User: The binder, an antibody Fv, covers a patch of loops and neighbouring strands on type-1 fimbrial protein subunit A from Burkholderiaceae.

Target: MYVTLTDATNPGNTSKTLSLSKDSTAGGVGLQILKDDEVLGYGPESAAIGNTNQWLGGSVAQGAAGMTIPLRARYVQTSPRITSGTANAIANFTMSYQ

Starting design: VH: QVQLQESGPGLVAPSQSLSITCTVSGFSLTTNSINWVRQPPGKGLEWLGMIRSDGTENYNSALKSRLSISKDNSKSQVFLKMNSLHTDDTARYYCARNDDSYLAYWGQGTTVTVSS VL: DIVLTQSPASLSASVGETVTITCRASGNIYNDLAWYQQKQGKSPQLLVYYASRLADGVPSRFSGSGSGTQYSLKINSLQPDDFGSYYCQHVYNYPYTFGGGTKLEIK

This is the structural model for those sequences.
């Protein structure tokens, strides 16, 4: 099973930094999502094979209840000056089975 | 303790293939990504590519047609293969482990000379 | 591909001086930038990650700064052990290219 994350606020984003939602009030920050030791990037909202920043999520055994993909998040500075406020972000994920 | 050790052929003729093995210890290839970096004598660092913990491969755009990275998780080994060698492929070759995408741990490197 | 341009390519300085090395990216890399030190005959070592965070064991006289396309490594009060080569690298998107390097030599 392969996964592509999409920045819901900025769907054209192919970077590794998730945009804050438009209702956020903080400035100069974004979010990064990590899987294991690697920061994940963003790509198209598509189940196509070979999407930009697509990654292998794993396999689900026949009859299994599902799978767990542990992720971490952190804030990152995106401008020279940070302003305090709320910081929300949305990533859509699209699964591609092969 | 985290350790990485490169092992390569030393001397290889032009037009042949290069194979280098990175043997790791102190961590698992199922949770950590390995990058390959080279440095020609007296020159700077060049990122060659990497293999993620999940097996996804990414390559230097200019070298992609000649490079292959693979691994054996059970043997704690990562492999770099480069085809169609030129003399300007002479370099010290490093493997390095990611910590959050940054190269925190490096092997000592192995020198490969491409010469007739 | 993002291109990193380091300047200066080489720099001579005396022990005790303060120096600044710059790294300019051809596009915004959102602070996904590292600095490495390489002493003669040794493997590179991570100094700074995420533009400004010091790696473990790195002396506080090193500091990274910048955002967008402009980044700097500053070394206060140079010590004899600081002479060598310095490289920036971005990890914003593939490929994870390096800058051309800066050789810091004793004057």
């Amino acid at each position: 099973m392969y996964v592509t994350l999409t920045d819901a606020t900025n769907p054209g984003n192919t970077s590794k930094t998730l945009s804050l939602s438009k209702d956020s009030t903080a400035g100069g920050v974004g979010l990064q999502i990590l899987k294991d030791d690697e920061v994940l990037g963003y790509g198209p909202e598509s189940a196509a094979i070979g999407n930009t920043n697509q990654w292998l999520g794993g396999s689900v055994a026949q009859g299994a209840a599902g799978m767990t993909i542990p992720l971490r998040a952190r804030y990152v500075q995106t401008s020279p000056r940070i302003t305090s406020g709320t910081a929300n972000a949305i990533a859509n994920f699209t699964m591609s089975y092969q | 303790q985290v350790q990485l050790q490169e092992s390569g052929p030393g001397l290889v003729a032009p037009s042949q293939s290069l194979s280098i093995t990175c043997t790791v210890s102190g961590f698992s290839l199922t949770t950590n990504s390995i990058n390959w970096v080279r440095q020609p004598p007296g020159k700077g660092l060049e990122w060659l590519g990497m293999i993620r913990s999940d097996g996804t491969e990414n390559y230097n755009s200019a070298l992609k047609s000649r490079l292959s990275i693979s691994k054996d998780n059970s043997k704690s080994q990562v492999f770099l293969k480069m085809n169609s060698l030129h003399t300007d492929d002479t370099a010290r070759y490093y493997c390095a482990r990611n910590d959050d995408s940054y190269l925190a741990y490096w092997g000592q490197g192995t020198t490969v000379t491409v010469s007739s | 591909d993002i291109v990193l341009t380091q300047s200066p390519a080489s720099l001579s300085a005396s022990v005790g001086e303060t120096v600044t090395i710059t790294c300019r990216a051809s596009g915004n890399i959102y602070n996904d930038l590292a600095w490495y030190q390489q002493k003669q005959g040794k493997s590179p070592q991570l100094l700074v990650y995420y533009a400004s965070r010091l790696a473990d064991g790195v002396p506080s006289r090193f500091s990274g700064s910048g955002s967008g396309t402009q980044y700097s490594l500053k070394i206060n009060s140079l010590q004899p052990d600081d002479f060598g080569s310095y490289y920036c690298q971005h990890v914003y998107n593939y490929p994870y290219t390096f800058g051309g390097g800066t050789k810091l030599e004793i004057k």

How does it sit on that surface?

Reply: The heavy chain (HC) meets the charged K35–E38 loop and nearby R72 and R74, while the light chain (LC) lies over S15, K16 and V76 and also reaches E38. Binder residues always carry HC or LC, unprefixed residues are the target's, and numbering is sequential along each chain. Every structure and outcome here is computed, not measured in a lab.

User: What happens with HC R52Q plus LC Y50W, R53F and V91F?

Reply: This variant is predicted to weaken binding. In the starting design, LC Y50 rests against V76, the LC V91 backbone hydrogen-bonds to K16, and both arginines only graze the target. The variant has no reliable placement. Larger aromatic groups may crowd the interface, but no single edit can be blamed.

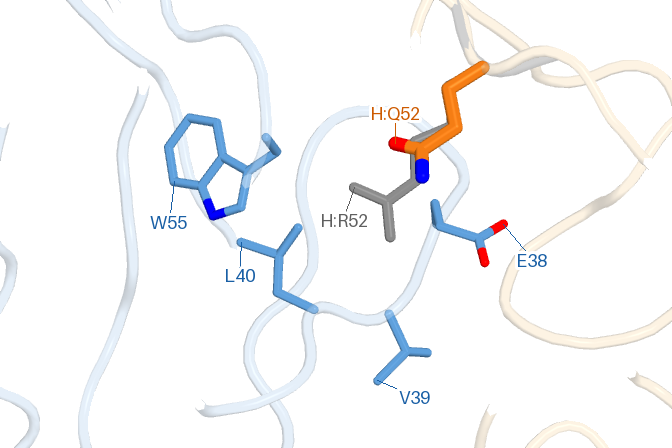
HC R52Q, laid onto the earlier pose near target E38, L40 and W55, with the old side chain gray, the new one orange and target residues blue. Here and below, any dashes link polar atoms that lie close in one sampled model; a bond that most other predictions lack is treated as absent in the text.

User: And HC T30Y and D100Y with LC D32W and Y50E?

Reply: The calculation disfavors them, so the starting design remains the current lead. HC D100, in CDR-H3, forms salt bridges with R72 and R74, which tyrosine cannot make. LC Y50E puts a charge where a ring met hydrophobic V76, and the other edits add bulk at lightly touching positions. Any could contribute, since the variant's pose is uncertain.

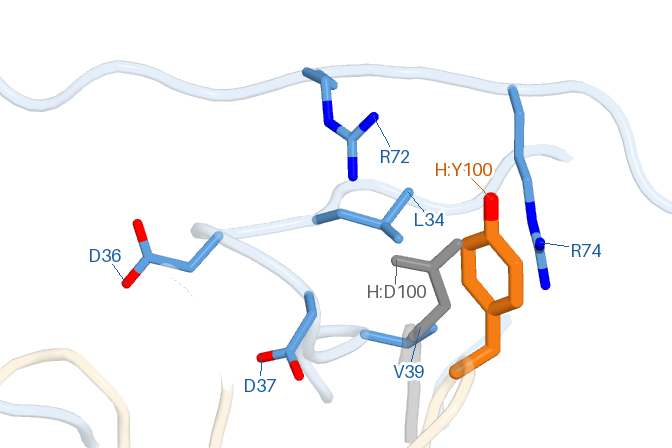
HC D100Y with target L34, D37, R72 and R74.

User: What about LC Y30H, N31L, D32E and Y92A?

Reply: Predicted affinity increases, making this the current lead. In CDR-L1, LC H30 keeps the contact with S15, LC L31 settles against T78, and LC E32 reaches K16 and hydrogen-bonds to Q32, both of which aspartate only brushed. LC A92 gives up tyrosine's packing on S15, while HC T56 gains a hydrogen bond to the L56 backbone. The credit belongs to the set.

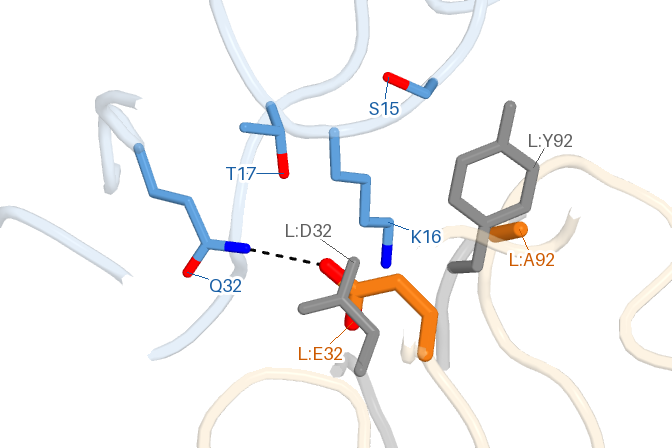
LC D32E and Y92A with target S15, K16, T17 and Q32.

User: What does LC Y94N do?

Reply: Predicted affinity holds steady, and the edit is not kept. The CDR-L3 tyrosine hydrogen-bonds to E38, whereas the shorter asparagine just skims N53. That bond seems dispensable, perhaps because E38 has other partners.

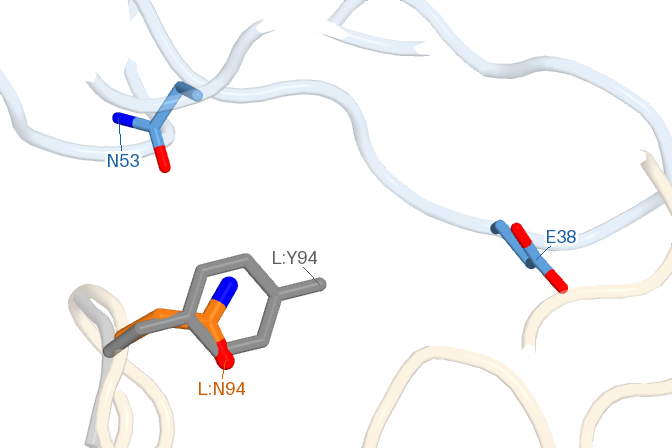
LC Y94N with target E38 and N53.

User: How do HC S33R, D54G, N98V and D100N fare?

Reply: They are strongly disfavored by the calculation and are dropped. The edits remove the charges pairing HC D54 with K35 and HC D100 with R72 and R74, along with the amide through which HC N98 bonds to E38. They also put a long arginine beside D37 and E38. No dependable pose emerges; lost charge pairing is a plausible cause, though not an isolated one.

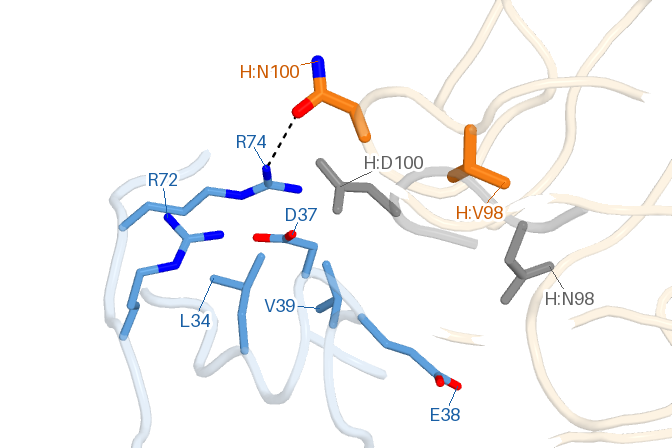
HC D100N and N98V with target D37, E38, R72 and R74.

User: And HC D99S alone?

Reply: It is predicted to strengthen binding and joins the current lead. Both side chains make only glancing contact with D37, but neighbouring HC N98 now packs against that residue. Removing a negative charge near the acidic loop may relieve repulsion.

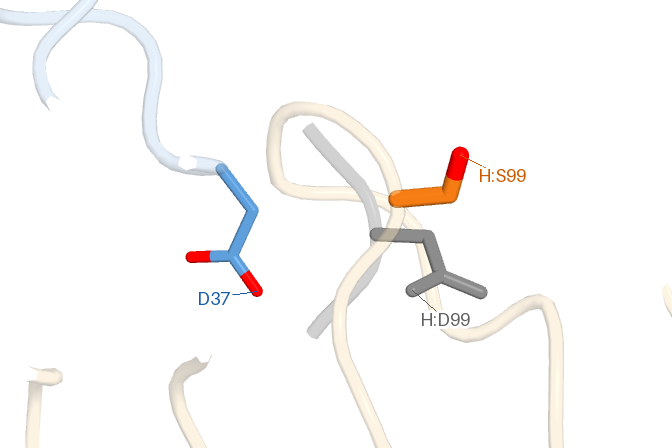
HC D99S beside target D37.

User: What about HC T56S?

Reply: The calculation is indifferent, so threonine stays. This CDR-H2 position trades a hydrogen bond to the L56 backbone for packing against the same residue. Either small hydroxyl side chain appears to fit.

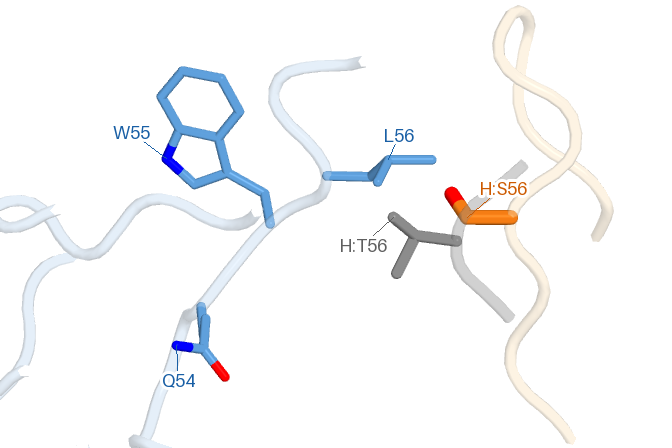
HC T56S with target Q54, W55 and L56.

User: What comes of LC Y96R?

Reply: Predicted binding is about the same, and tyrosine is retained. It hydrogen-bonds to both K16 and E38. Arginine makes a salt bridge with E38 but brings positive charge close to K16, which also loses its bond to HC S101. Gains and costs may cancel.

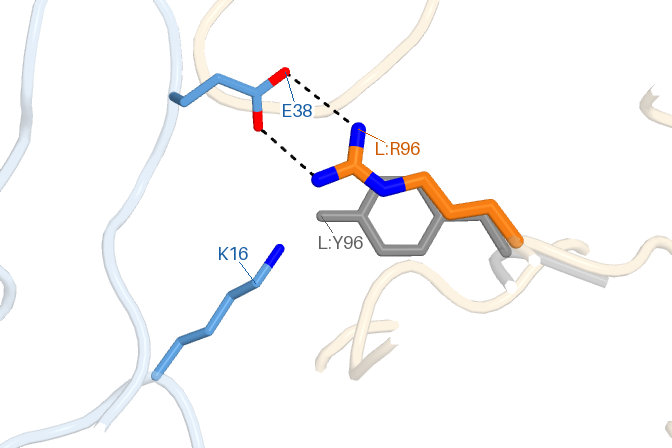
LC Y96R with target K16 and E38.

User: How about HC T31K and D54W with LC H30Q and V91Q?

Reply: Predicted affinity decreases, leaving the current lead in place. HC W54 packs against E38, L40, W55 and L56, but the salt bridge to K35 is gone. The binder shifts, with HC S33 and HC S53 switching their hydrogen bonds from D37 and D36 to E38. LC Q30 loosens from S15, LC Q91 loses the backbone bond to K16, and HC K31 stays peripheral. The added packing apparently cannot offset these changes.

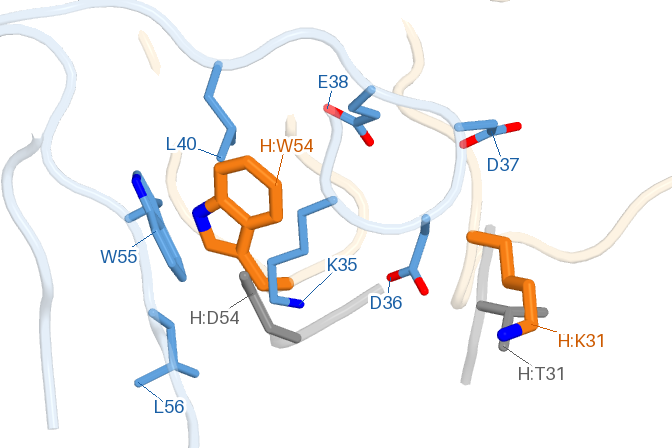
HC D54W and T31K with target K35, D36, D37, E38, W55 and L56.

User: What if LC L31N restores the original residue?

Reply: The prediction hardly moves, and leucine stays. Asparagine only brushes Q77 and T78, and the HC S101 bond to K16 disappears. Leucine's packing on T78 therefore seems unnecessary for the earlier gain.

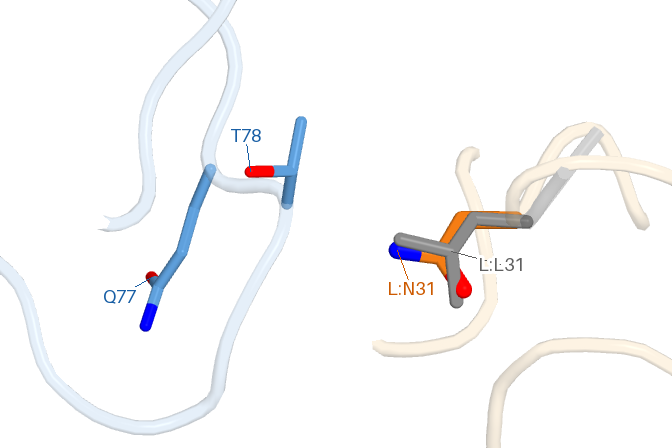
LC L31N with target Q77 and T78.

User: And HC L103P?

Reply: The calculation favors it by a large margin, and it enters the current lead. Neither residue touches the target consistently. Elsewhere, HC T56 gains packing on L56 and HC N98 loses packing on D37, which hardly explains the result. Proline restricts the backbone and might hold CDR-H3 in a useful shape, but that is an inference.

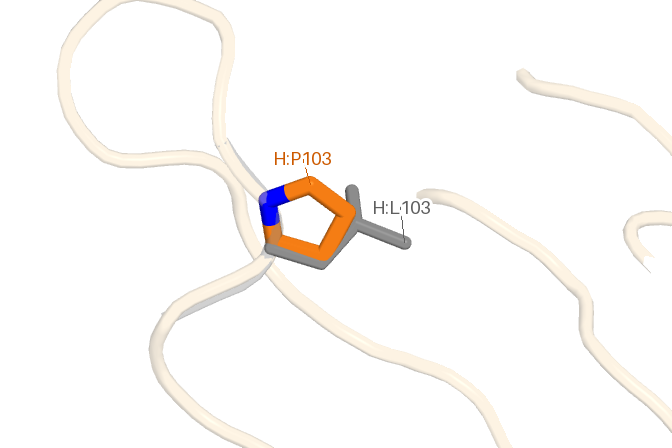
HC L103P, with no target residue close enough to draw.

User: What about HC T31V, S33T and R52K with LC Y50F?

Reply: Together they are predicted to strengthen binding, and all are carried forward. HC T33 keeps serine's hydrogen bonds to D37 and E38 and adds packing on E38. HC K52 lies against E38 as arginine did, and HC V31 remains marginal. LC F50 still covers V76 but lacks the hydroxyl that bonded to the Q77 backbone. HC N32 gains a bond to D37, while HC S101 loses its bond to K16. Which edit helps is unresolved.

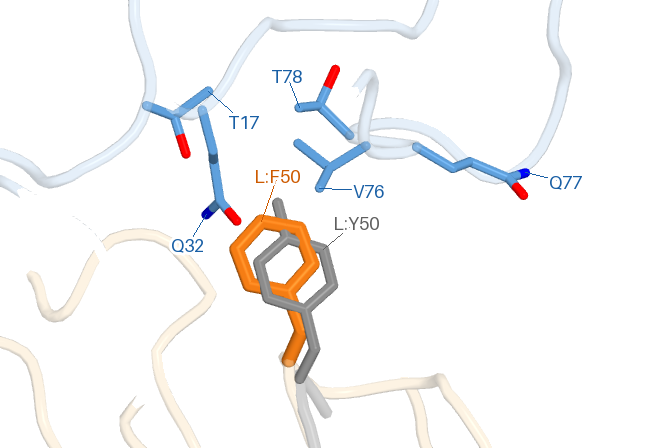
LC Y50F with target V76, Q77 and T78.

User: What does reverting with HC T33S show?

Reply: Predicted affinity is essentially unchanged, so threonine remains. Serine loses the packing on E38 but keeps the hydrogen bonds to D37 and E38. The extra methyl group is thus unlikely to account for the preceding gain.

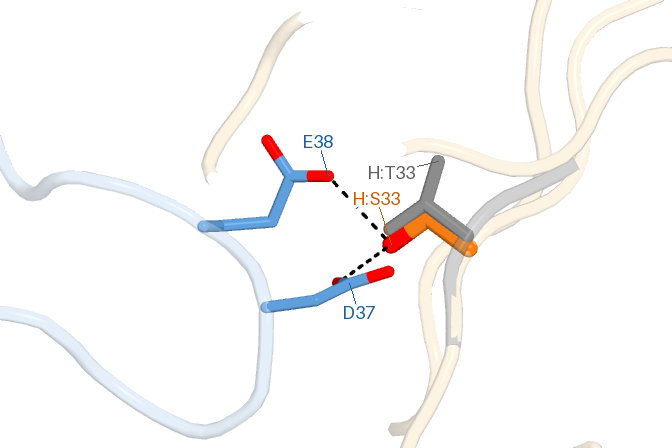
HC T33S with target D37 and E38.

User: And LC E32D?

Reply: The calculation rates it about level with the current lead, which keeps glutamate. The shorter aspartate still packs against K16 but loses the hydrogen bond to Q32, suggesting that bond matters little.

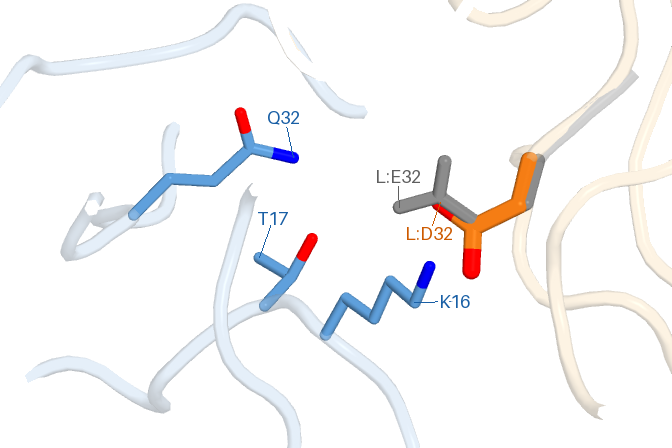
LC E32D with target K16, T17 and Q32.

User: What about LC E32W?

Reply: It is predicted to weaken binding sharply and is not kept. Glutamate sits against K16 and bonds to Q32, whereas with tryptophan the binder has no trustworthy placement. Since both acids are tolerated, the cause may be excess bulk, lost negative charge beside the lysine, or both.

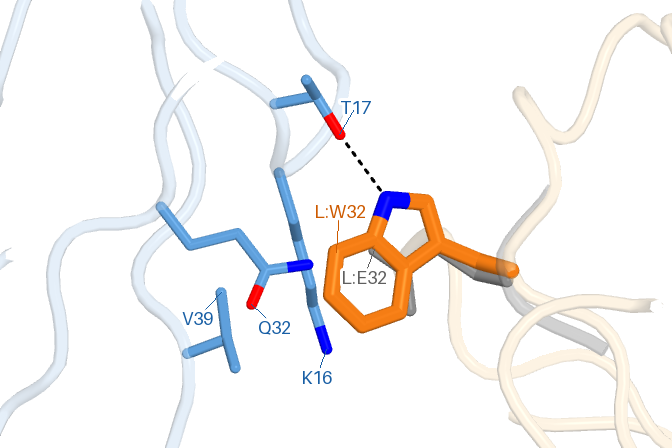
LC E32W with target K16, T17, Q32 and V39.

User: Which design comes out best overall?

Reply: The current lead, carrying HC T31V, S33T, R52K, D99S and L103P with LC Y30H, N31L, D32E, Y50F and Y92A. It is strongly favored over the start by the calculation, and its predicted interface is confident.

Final design: VH: QVQLQESGPGLVAPSQSLSITCTVSGFSLTVNTINWVRQPPGKGLEWLGMIKSDGTENYNSALKSRLSISKDNSKSQVFLKMNSLHTDDTARYYCARNSDSYPAYWGQGTTVTVSS VL: DIVLTQSPASLSASVGETVTITCRASGNIHLELAWYQQKQGKSPQLLVYFASRLADGVPSRFSGSGSGTQYSLKINSLQPDDFGSYYCQHVANYPYTFGGGTKLEIK

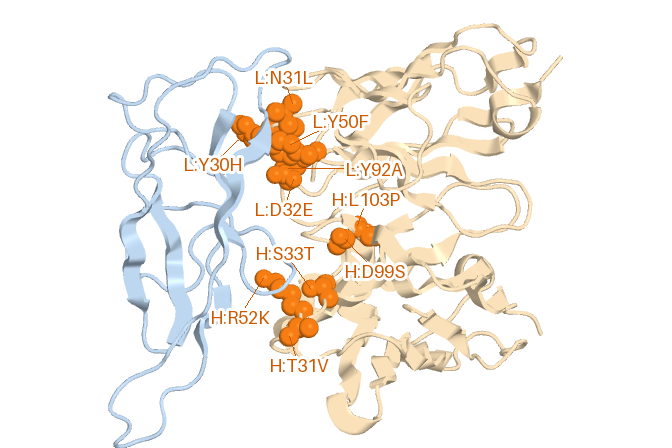
The final complex, with the target pale blue, the binder pale orange and side chains that differ from the start as orange spheres.

User: So what does this target want from a binder?

Reply: The predictions favor hydrogen-bonding partners around the acidic D36–E38 stretch: serine or threonine at HC 33, supported by HC N32, S53, N98 and S101. They also favor keeping acids opposite the basic residues, with HC D54 at K35, HC D100 at R72 and R74, and glutamate or aspartate at LC 32 beside K16. The two HC acids were only replaced alongside other edits, so their individual importance is inferred.

Within CDR-H3, the calculation prefers serine over aspartate at HC 99 and, strongly, proline over leucine at HC 103. The favored design also keeps an aromatic ring at LC 50 over V76, while LC 31, LC 94, LC 96 and HC 56 tolerate the alternatives tried. The predictions argue against tryptophan at LC 32 most directly, and more tentatively against trading the HC salt bridges for neutral or bulky side chains.